# Designing a minibinder for a cyclic nucleotide-binding domain-containing protein

The target is a cyclic nucleotide-binding domain-containing protein, possibly just one domain of it. Its site combines helices near both ends of the chain with strands and loops.

Target sequence: MTIEKCINEFDVDDVIFEEGSTGRELFVVLDGKVEIAKMNGTGKTVIAALGKGEFFGEMAVIDGSSRSATAIAAAPNTRVMRINHARFVYLVSQQPAFALMIMDALSKRLRASNTITYRAAGGS

Starting binder, 63 residues: QSSDFDFSDVFDEIKEEVKEKGLTPEEAEAAVDKAAAKSGSFSRNQVIVLKAIFWLFVKDLNQ

Modelled complex:
């Protein structure tokens, strides 16, 4: 495999994957910016913005579920690296620092989700 | 020049070095550490991600 075959390039507003789609790849932002969004009738709710060296798509690759949100390139010339499921499992099994980085990101996302839930419940 | 030492530039530089010189996994990791130390602006996660990517890529090239 060549590394270039695992790199995708996008223009601003290009969709990388859609909520509800199937896919088992983790993505790493190499250049540009990616927004993670929920599509909500007439609007878009951005739930995360990711820059260089950050990753997305980990939930589907971990648990096999459909994509929970839409990933959209948010800058021109956005580059991402795709890490398929087999390579993700291999990295987790061989690279403890990588595994802990994924766990830390999930922990932070869980805390952020709990904060949003409390505000929504309190804000009505 | 010195502002060119960002994540994407380091990724591209190391990628070309791996392709041209056939670095071992250890050499690729050292290249990441050297670039991160030189820059001083890389986060811990950026270093981890770069090391993971090149470890995986070098392993695939050697097989």
């Amino acid at each position: 495999m060549t590394i270039e075959k695992c790199i995708n390039e996008f223009d601003v507003d290009d969709v990388i994957f859609e909520e509800g789609s199937t896919g088992r790849e983790l993505f790493v932002v190499l250049d540009g910016k990616v927004e993670i969004a929920k599509m909500n009738g007439t609007g878009k709710t951005v739930i995360a913005a990711l820059g260089k060296g950050e990753f997305f798509g980990e939930m589907a690759v971990i648990d096999g579920s459909s994509r929970s949100a839409t990933a959209i390139a948010a800058a021109p010339n956005t580059r991402v690296m795709r890490i398929n499921h087999a390579r993700f499992v291999y990295l987790v099994s061989q690279q403890p620092a990588f595994a802990l980085m994924i766990m830390d990101a999930l922990s932070k996302r869980l805390r952020a989700s709990n904060t949003i839930t409390y505000r929504a419940a309190g804000g009505s | 020049q010195s502002s060119d030492f960002d994540f994407s530039d380091v990724f591209d530089e190391i990628k070309e070095e791996v392709k041209e010189k056939g670095l071992t996994p250890e050499e690729a990791e050292a290249a990441v550490d050297k670039a991160a130390a030189k820059s001083g602006s890389f986060s811990r996660n950026q270093v981890i991600v770069l090391k993971a990517i090149f470890w995986l890529f070098v392993k695939d090239l050697n097989q």

All structures and outcomes here are computed, and none is backed by experiment. Each candidate mutates the binder and is compared with the reference, the best design so far. Mutations carry forward only when they improve on it.

## 1. Glu16 to Gln

Q: Does Glu16 to Gln weaken predicted binding?

A: No, binding looks unaffected. Glu16, in helix 1, sits near the like-charged target Glu4, while Gln makes no steady contact. Binder Lys15 now approaches target Arg79, perhaps trading one repulsion for another.

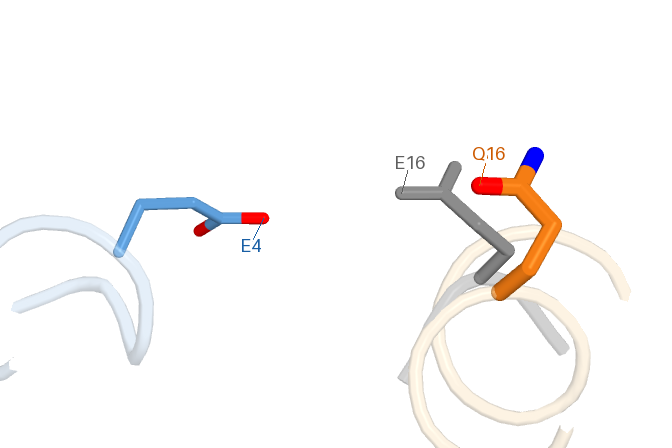
Glu16 to Gln near target Glu4, with the old side chain gray, the new one orange and target residues blue. Throughout, dashed lines are the polar contacts of just the one model drawn; only those that persist from model to model count as bonds in the text.

## 2. Trp55 to Phe

Q: Is predicted binding diminished in the Trp55 to Phe variant?

A: No, it is undiminished. In helix 3, Trp55 lies against target Tyr90, Leu91, Gln94 and Gln95. Phe loses only Leu91, so a smaller ring seems sufficient.

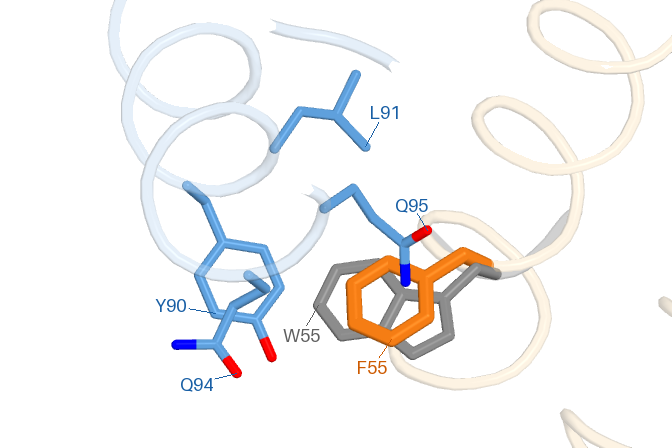
Trp55 to Phe with target Tyr90, Leu91, Gln94 and Gln95.

## 3. Lys15 to Glu

Q: Is Lys15 to Glu harmful or helpful?

A: Harmful, the prediction suggests. Both side chains touch target Ile3 from helix 1, but a salt bridge with target Glu4 becomes a pairing of negative charges, the likely cost.

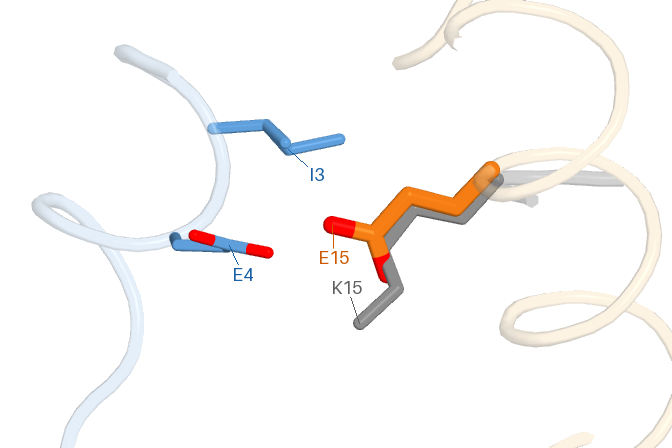
Lys15 to Glu with target Ile3 and Glu4.

## 4. Glu16 to Asn, Trp55 to Phe

Q: Is a colleague right that Glu16 to Asn with Trp55 to Phe binds more poorly?

A: No, predicted binding is comparable. Asn removes the like charge near target Glu4, and Phe again gives up target Leu91, echoing the earlier neutral mutations.

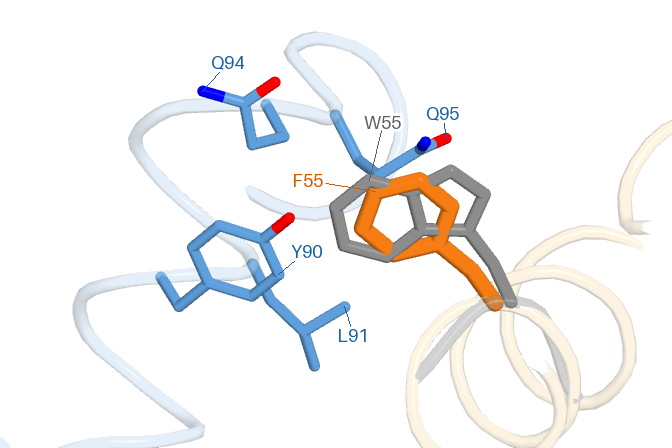
Trp55 to Phe beside target Tyr90, Leu91, Gln94 and Gln95.

## 5. Asn45 to Arg, Ile53 to Val

Q: In what direction, if any, do Asn45 to Arg and Ile53 to Val move binding?

A: Downward, as modelled. Both sit in helix 3. Arg keeps target Met101 and bridges to target Asp104, but nears the positive target Lys108. The shorter Val keeps target Met81 but loses target Val28. Either mutation could be responsible.

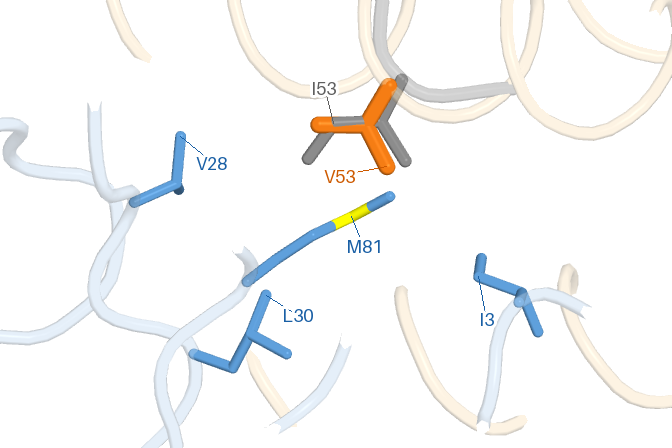
Ile53 to Val with target Ile3, Val28, Leu30 and Met81.

## 6. Lys15 to Leu, Lys38 to Arg

Q: Do Lys15 to Leu and Lys38 to Arg weaken or strengthen binding?

A: Neither; the prediction is steady. Leu keeps target Ile3 but forfeits the bridge to target Glu4, while position 38, in helix 2, makes no lasting contact either way. Glu15 therefore probably suffers more from repulsion than from the missing bridge.

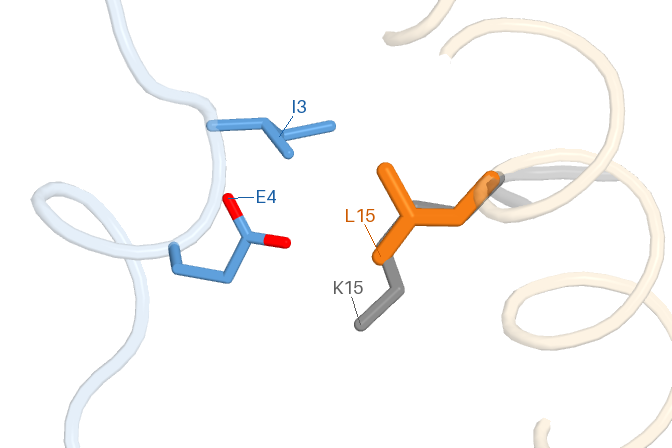
Lys15 to Leu with target Ile3 and Glu4.

## 7. Asp12 to Ile

Q: Does Asp12 to Ile weaken predicted binding?

A: Yes, it does. Asp12, in helix 1, forms a salt bridge with target Arg79, which the uncharged Ile cannot replace. Binder Phe11 and Lys15 also leave target Ile3, so the bridge may help position this helix.

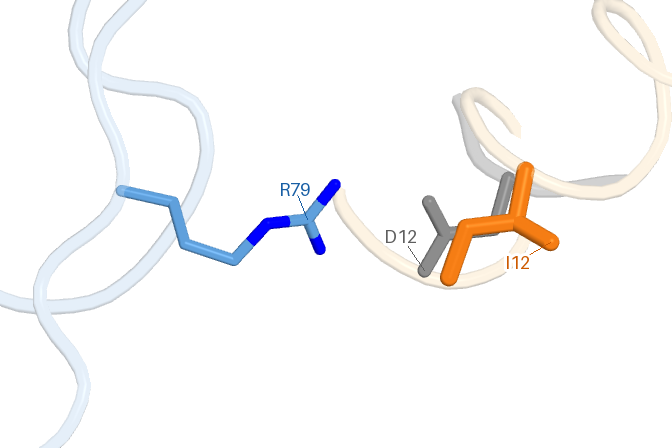
Asp12 to Ile near target Arg79.

## 8. Ile53 to Val, Lys59 to Pro

Q: Is predicted binding diminished by Ile53 to Val with Lys59 to Pro?

A: Yes, diminished. Val again loses target Val28. Pro drops a faint contact with target Tyr90 and may distort helix 3. Suspicion falls on the recurring Val53, though it is never tested alone.

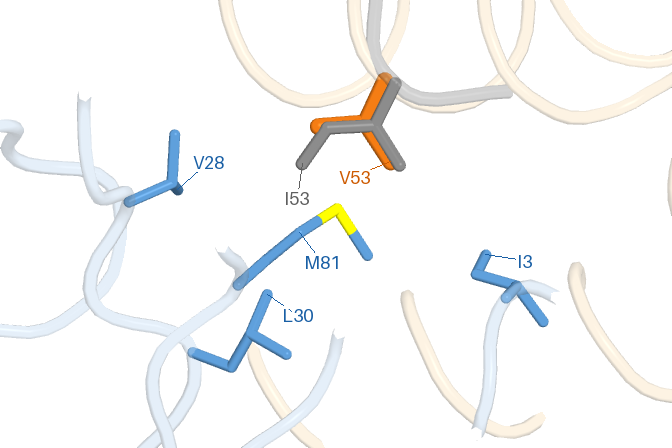
Ile53 to Val among target Ile3, Val28, Leu30 and Met81.

## 9. Leu61 to Gln

Q: Is Leu61 to Gln harmful or helpful?

A: Neither, by prediction. In this reference, neither side chain holds a steady target contact from the binder's tail, which probably explains the indifference.

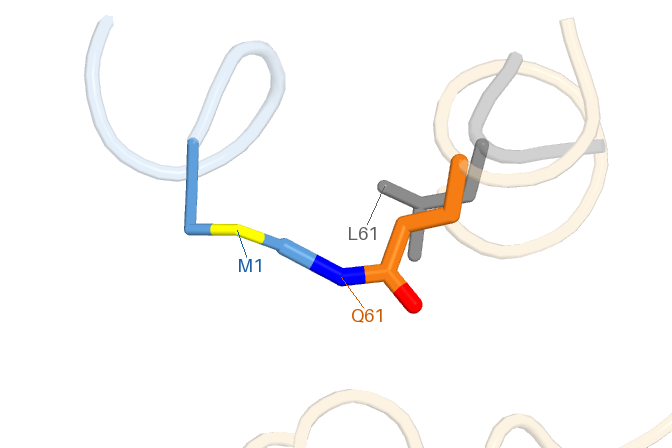
Leu61 to Gln with target Met1.

## 10. Val49 to Thr, Phe57 to Met

Q: Is a colleague right that Val49 to Thr with Phe57 to Met binds more poorly?

A: No, computed binding is comparable. In helix 3, Thr keeps target Val28 and trades target Met101 for a hydrogen bond to the backbone of target Gly53. Met keeps target Ile3 but loses target Thr2. Gains and losses may cancel.

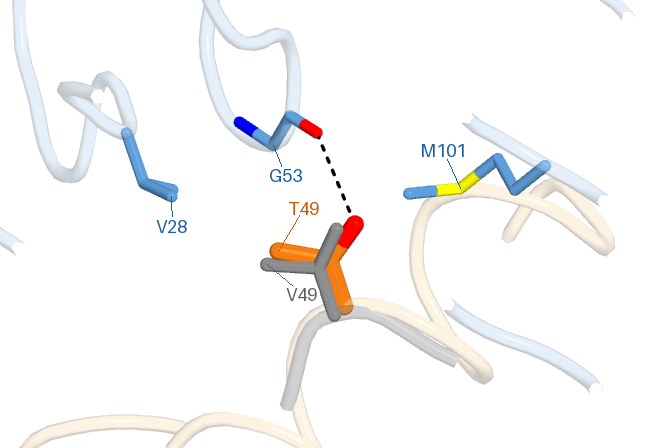
Val49 to Thr with target Val28, Gly53 and Met101.

## 11. Asn45 to Arg, Trp55 to Phe

Q: Which way, if any, do Asn45 to Arg and Trp55 to Phe move binding?

A: It stays put in the prediction. Arg again meets both target Asp104 and Lys108, and Phe loses target Leu91. Since Arg45 is tolerated here, Val53 looks the likelier liability in candidate 5.

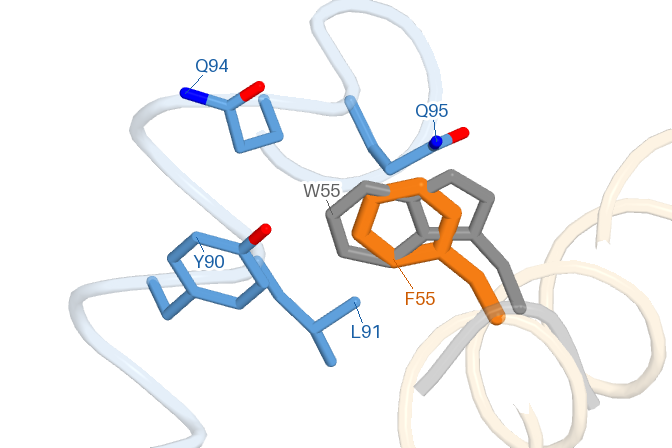
Trp55 to Phe against target Tyr90, Leu91, Gln94 and Gln95.

## 12. Phe11 to Ile, Leu56 to Asn

Q: Do Phe11 to Ile and Leu56 to Asn weaken or strengthen binding?

A: They weaken predicted binding greatly. In the reference, Phe11 in helix 1 covers target Ile3, Ile7 and Leu30, and Leu56 in helix 3 meets target Arg87 and Leu91. The candidate cannot be placed reliably on the target. Shrinking one hydrophobic anchor and making another polar plausibly explains this, but their shares are unknown.

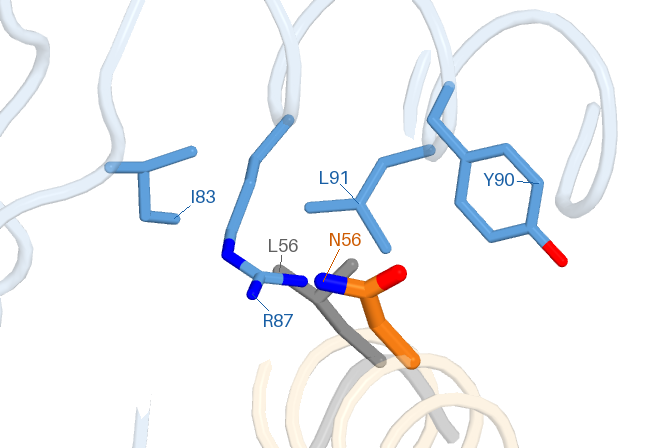
Leu56 to Asn with target Ile83, Arg87, Tyr90 and Leu91.

## 13. Phe7 to Trp

Q: Does Phe7 to Trp weaken predicted binding?

A: No, it looks unaffected. Both rings reach from helix 1 to target Leu30, Lys52 and Gly53, so there appears to be room for extra bulk but no reward.

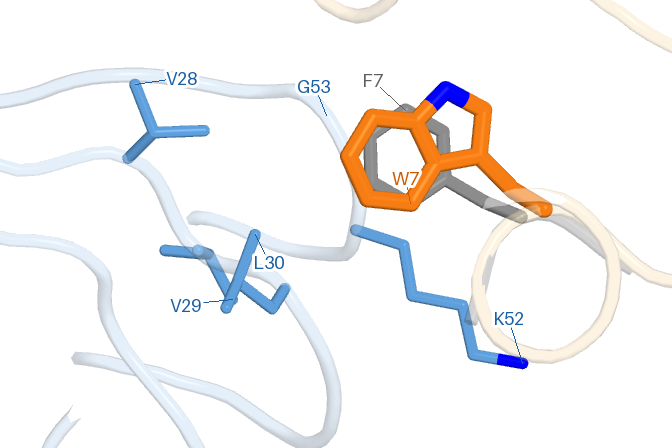
Phe7 to Trp with target Val28, Val29, Leu30, Lys52 and Gly53.

## 14. Lys19 to Ile

Q: Is predicted binding diminished in the Lys19 to Ile variant?

A: No, it is undiminished. Lys19, in helix 1, bridges to target Glu4, whereas Ile only grazes target Met1, Ile3 and Glu4. This bridge seems dispensable, perhaps because binder Lys15 also pairs with Glu4.

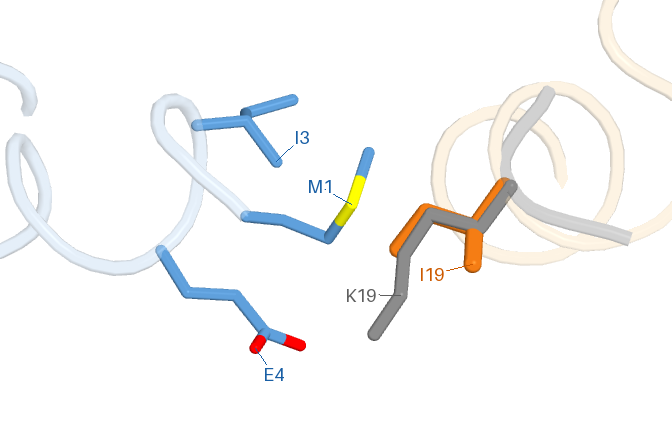
Lys19 to Ile with target Met1, Ile3 and Glu4.

## 15. Ile53 to His

Q: Is Ile53 to His harmful or helpful?

A: Harmful, according to the prediction. His keeps target Met81 and reaches target Ile3 but loses target Val28, as Val does. A polar ring probably suits this oily patch poorly. Binder Asp6 also loses its bridge to target Lys52.

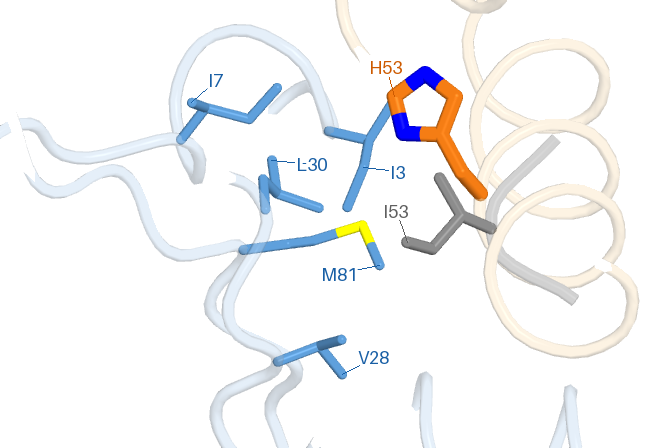
Ile53 to His with target Ile3, Ile7, Val28, Leu30 and Met81.

## 16. Asp60 to Phe

Q: Is a colleague right that the Asp60 to Phe variant binds more poorly?

A: No, it is predicted to bind more strongly and becomes the reference. Late in helix 3, a salt bridge with target Arg87 gives way to aromatic packing on target Tyr90. Binder Leu61 now touches target Met1 and makes a backbone hydrogen bond with target Ile3, so a better-seated tail may contribute.

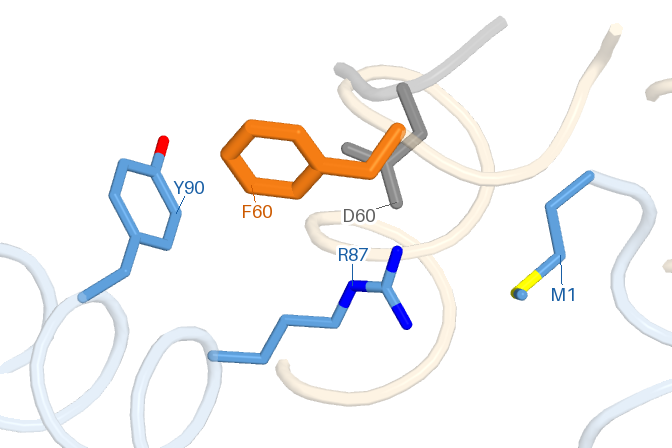
Asp60 to Phe with target Met1, Arg87 and Tyr90.

## 17. Ser8 to Arg, Ala52 to Val

Q: In what direction, if any, do Ser8 to Arg and Ala52 to Val move binding?

A: Sharply downward, as computed. Arg, in helix 1, adds a salt bridge to its contact with target Asp31. Val, in helix 3, still meets target Leu91 and Phe98, while binder Ile48 loses Phe98. These contacts hardly explain so large a drop, though crowding at either position is possible.

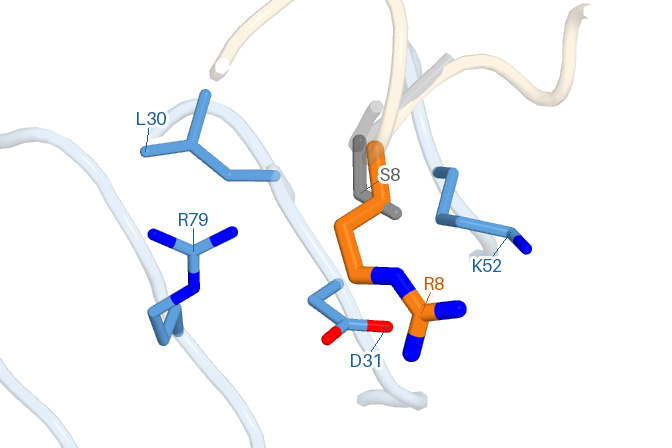
Ser8 to Arg with target Leu30, Asp31, Lys52 and Arg79.

## 18. Phe42 to Leu, Phe57 to Met

Q: Do Phe42 to Leu and Phe57 to Met weaken or strengthen binding?

A: They strengthen predicted binding, making this the new reference. Loop position 42 has no stable target contact before or after, and Met, like Phe, touches target Ile3. Binder Ser8 gains hydrogen bonds to target Asp31 and the backbone of target Leu30. The benefit may be indirect, and neither mutation can be credited alone.

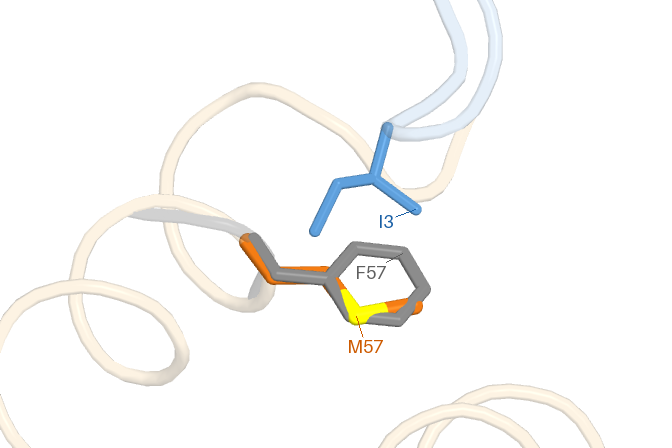
Phe57 to Met with target Ile3.

## 19. Phe7 to Leu, Leu61 to Met

Q: Does Phe7 to Leu with Leu61 to Met weaken predicted binding?

A: Yes, it does. Leu7 no longer reaches target Gly53. Met61 keeps target Ile3 and Cys6, swaps target Met1 for Thr2 and loses the backbone hydrogen bond to Ile3. Binder Ser8's hydrogen bonds also vanish. Either mutation may loosen the fit.

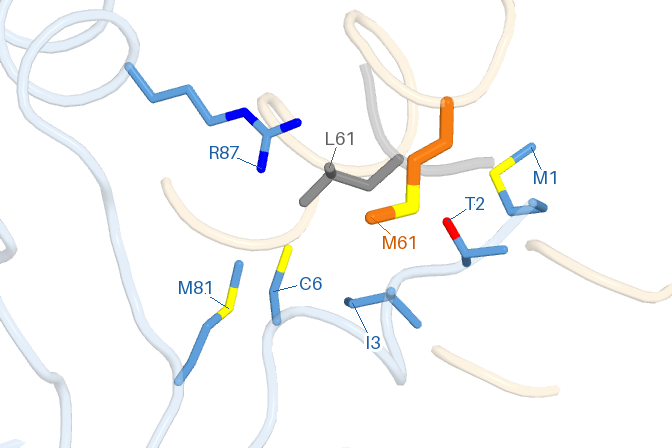
Leu61 to Met with target Met1, Thr2, Ile3, Cys6, Met81 and Arg87.

## What this target wants

The best design is candidate 18, carrying Phe42 to Leu, Phe57 to Met and Asp60 to Phe. Its interface is modelled with confidence, and its predicted binding is far better than the starting binder's.

Final sequence: QSSDFDFSDVFDEIKEEVKEKGLTPEEAEAAVDKAAAKSGSLSRNQVIVLKAIFWLMVKFLNQ

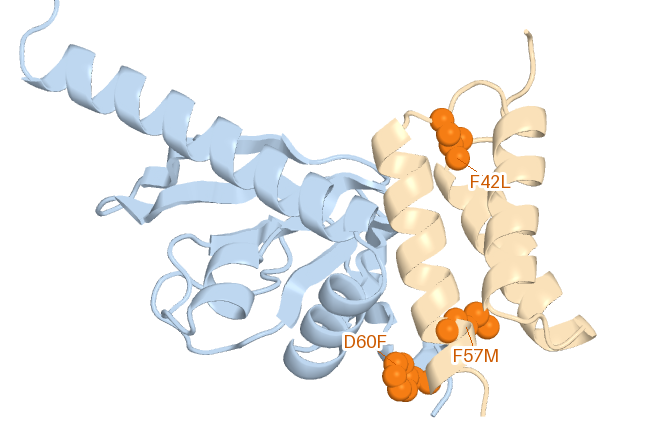
The final complex, with the target pale blue, the binder pale orange and side chains that differ from the start as orange spheres.

The predictions favor a hydrophobic core: binder Phe11 against target Ile3, Ile7 and Leu30, binder Ile53 against target Val28 and Met81, and binder Leu56 against target Leu91. Aromatic rings suit binder positions 7, 55 and 60, the last two facing target Tyr90. Around this core, they favor binder Asp12 opposite target Arg79, a small Ser8 and Ala52, and Leu61 along the target's N-terminus, although support for those last three comes from paired mutations.

Binder positions 16 and 19 appear tolerant. The predictions argue against a negative charge at 15, losing the acid at 12, a polar ring or probably a shorter side chain at 53, and replacing the anchors at 11 and 56 together.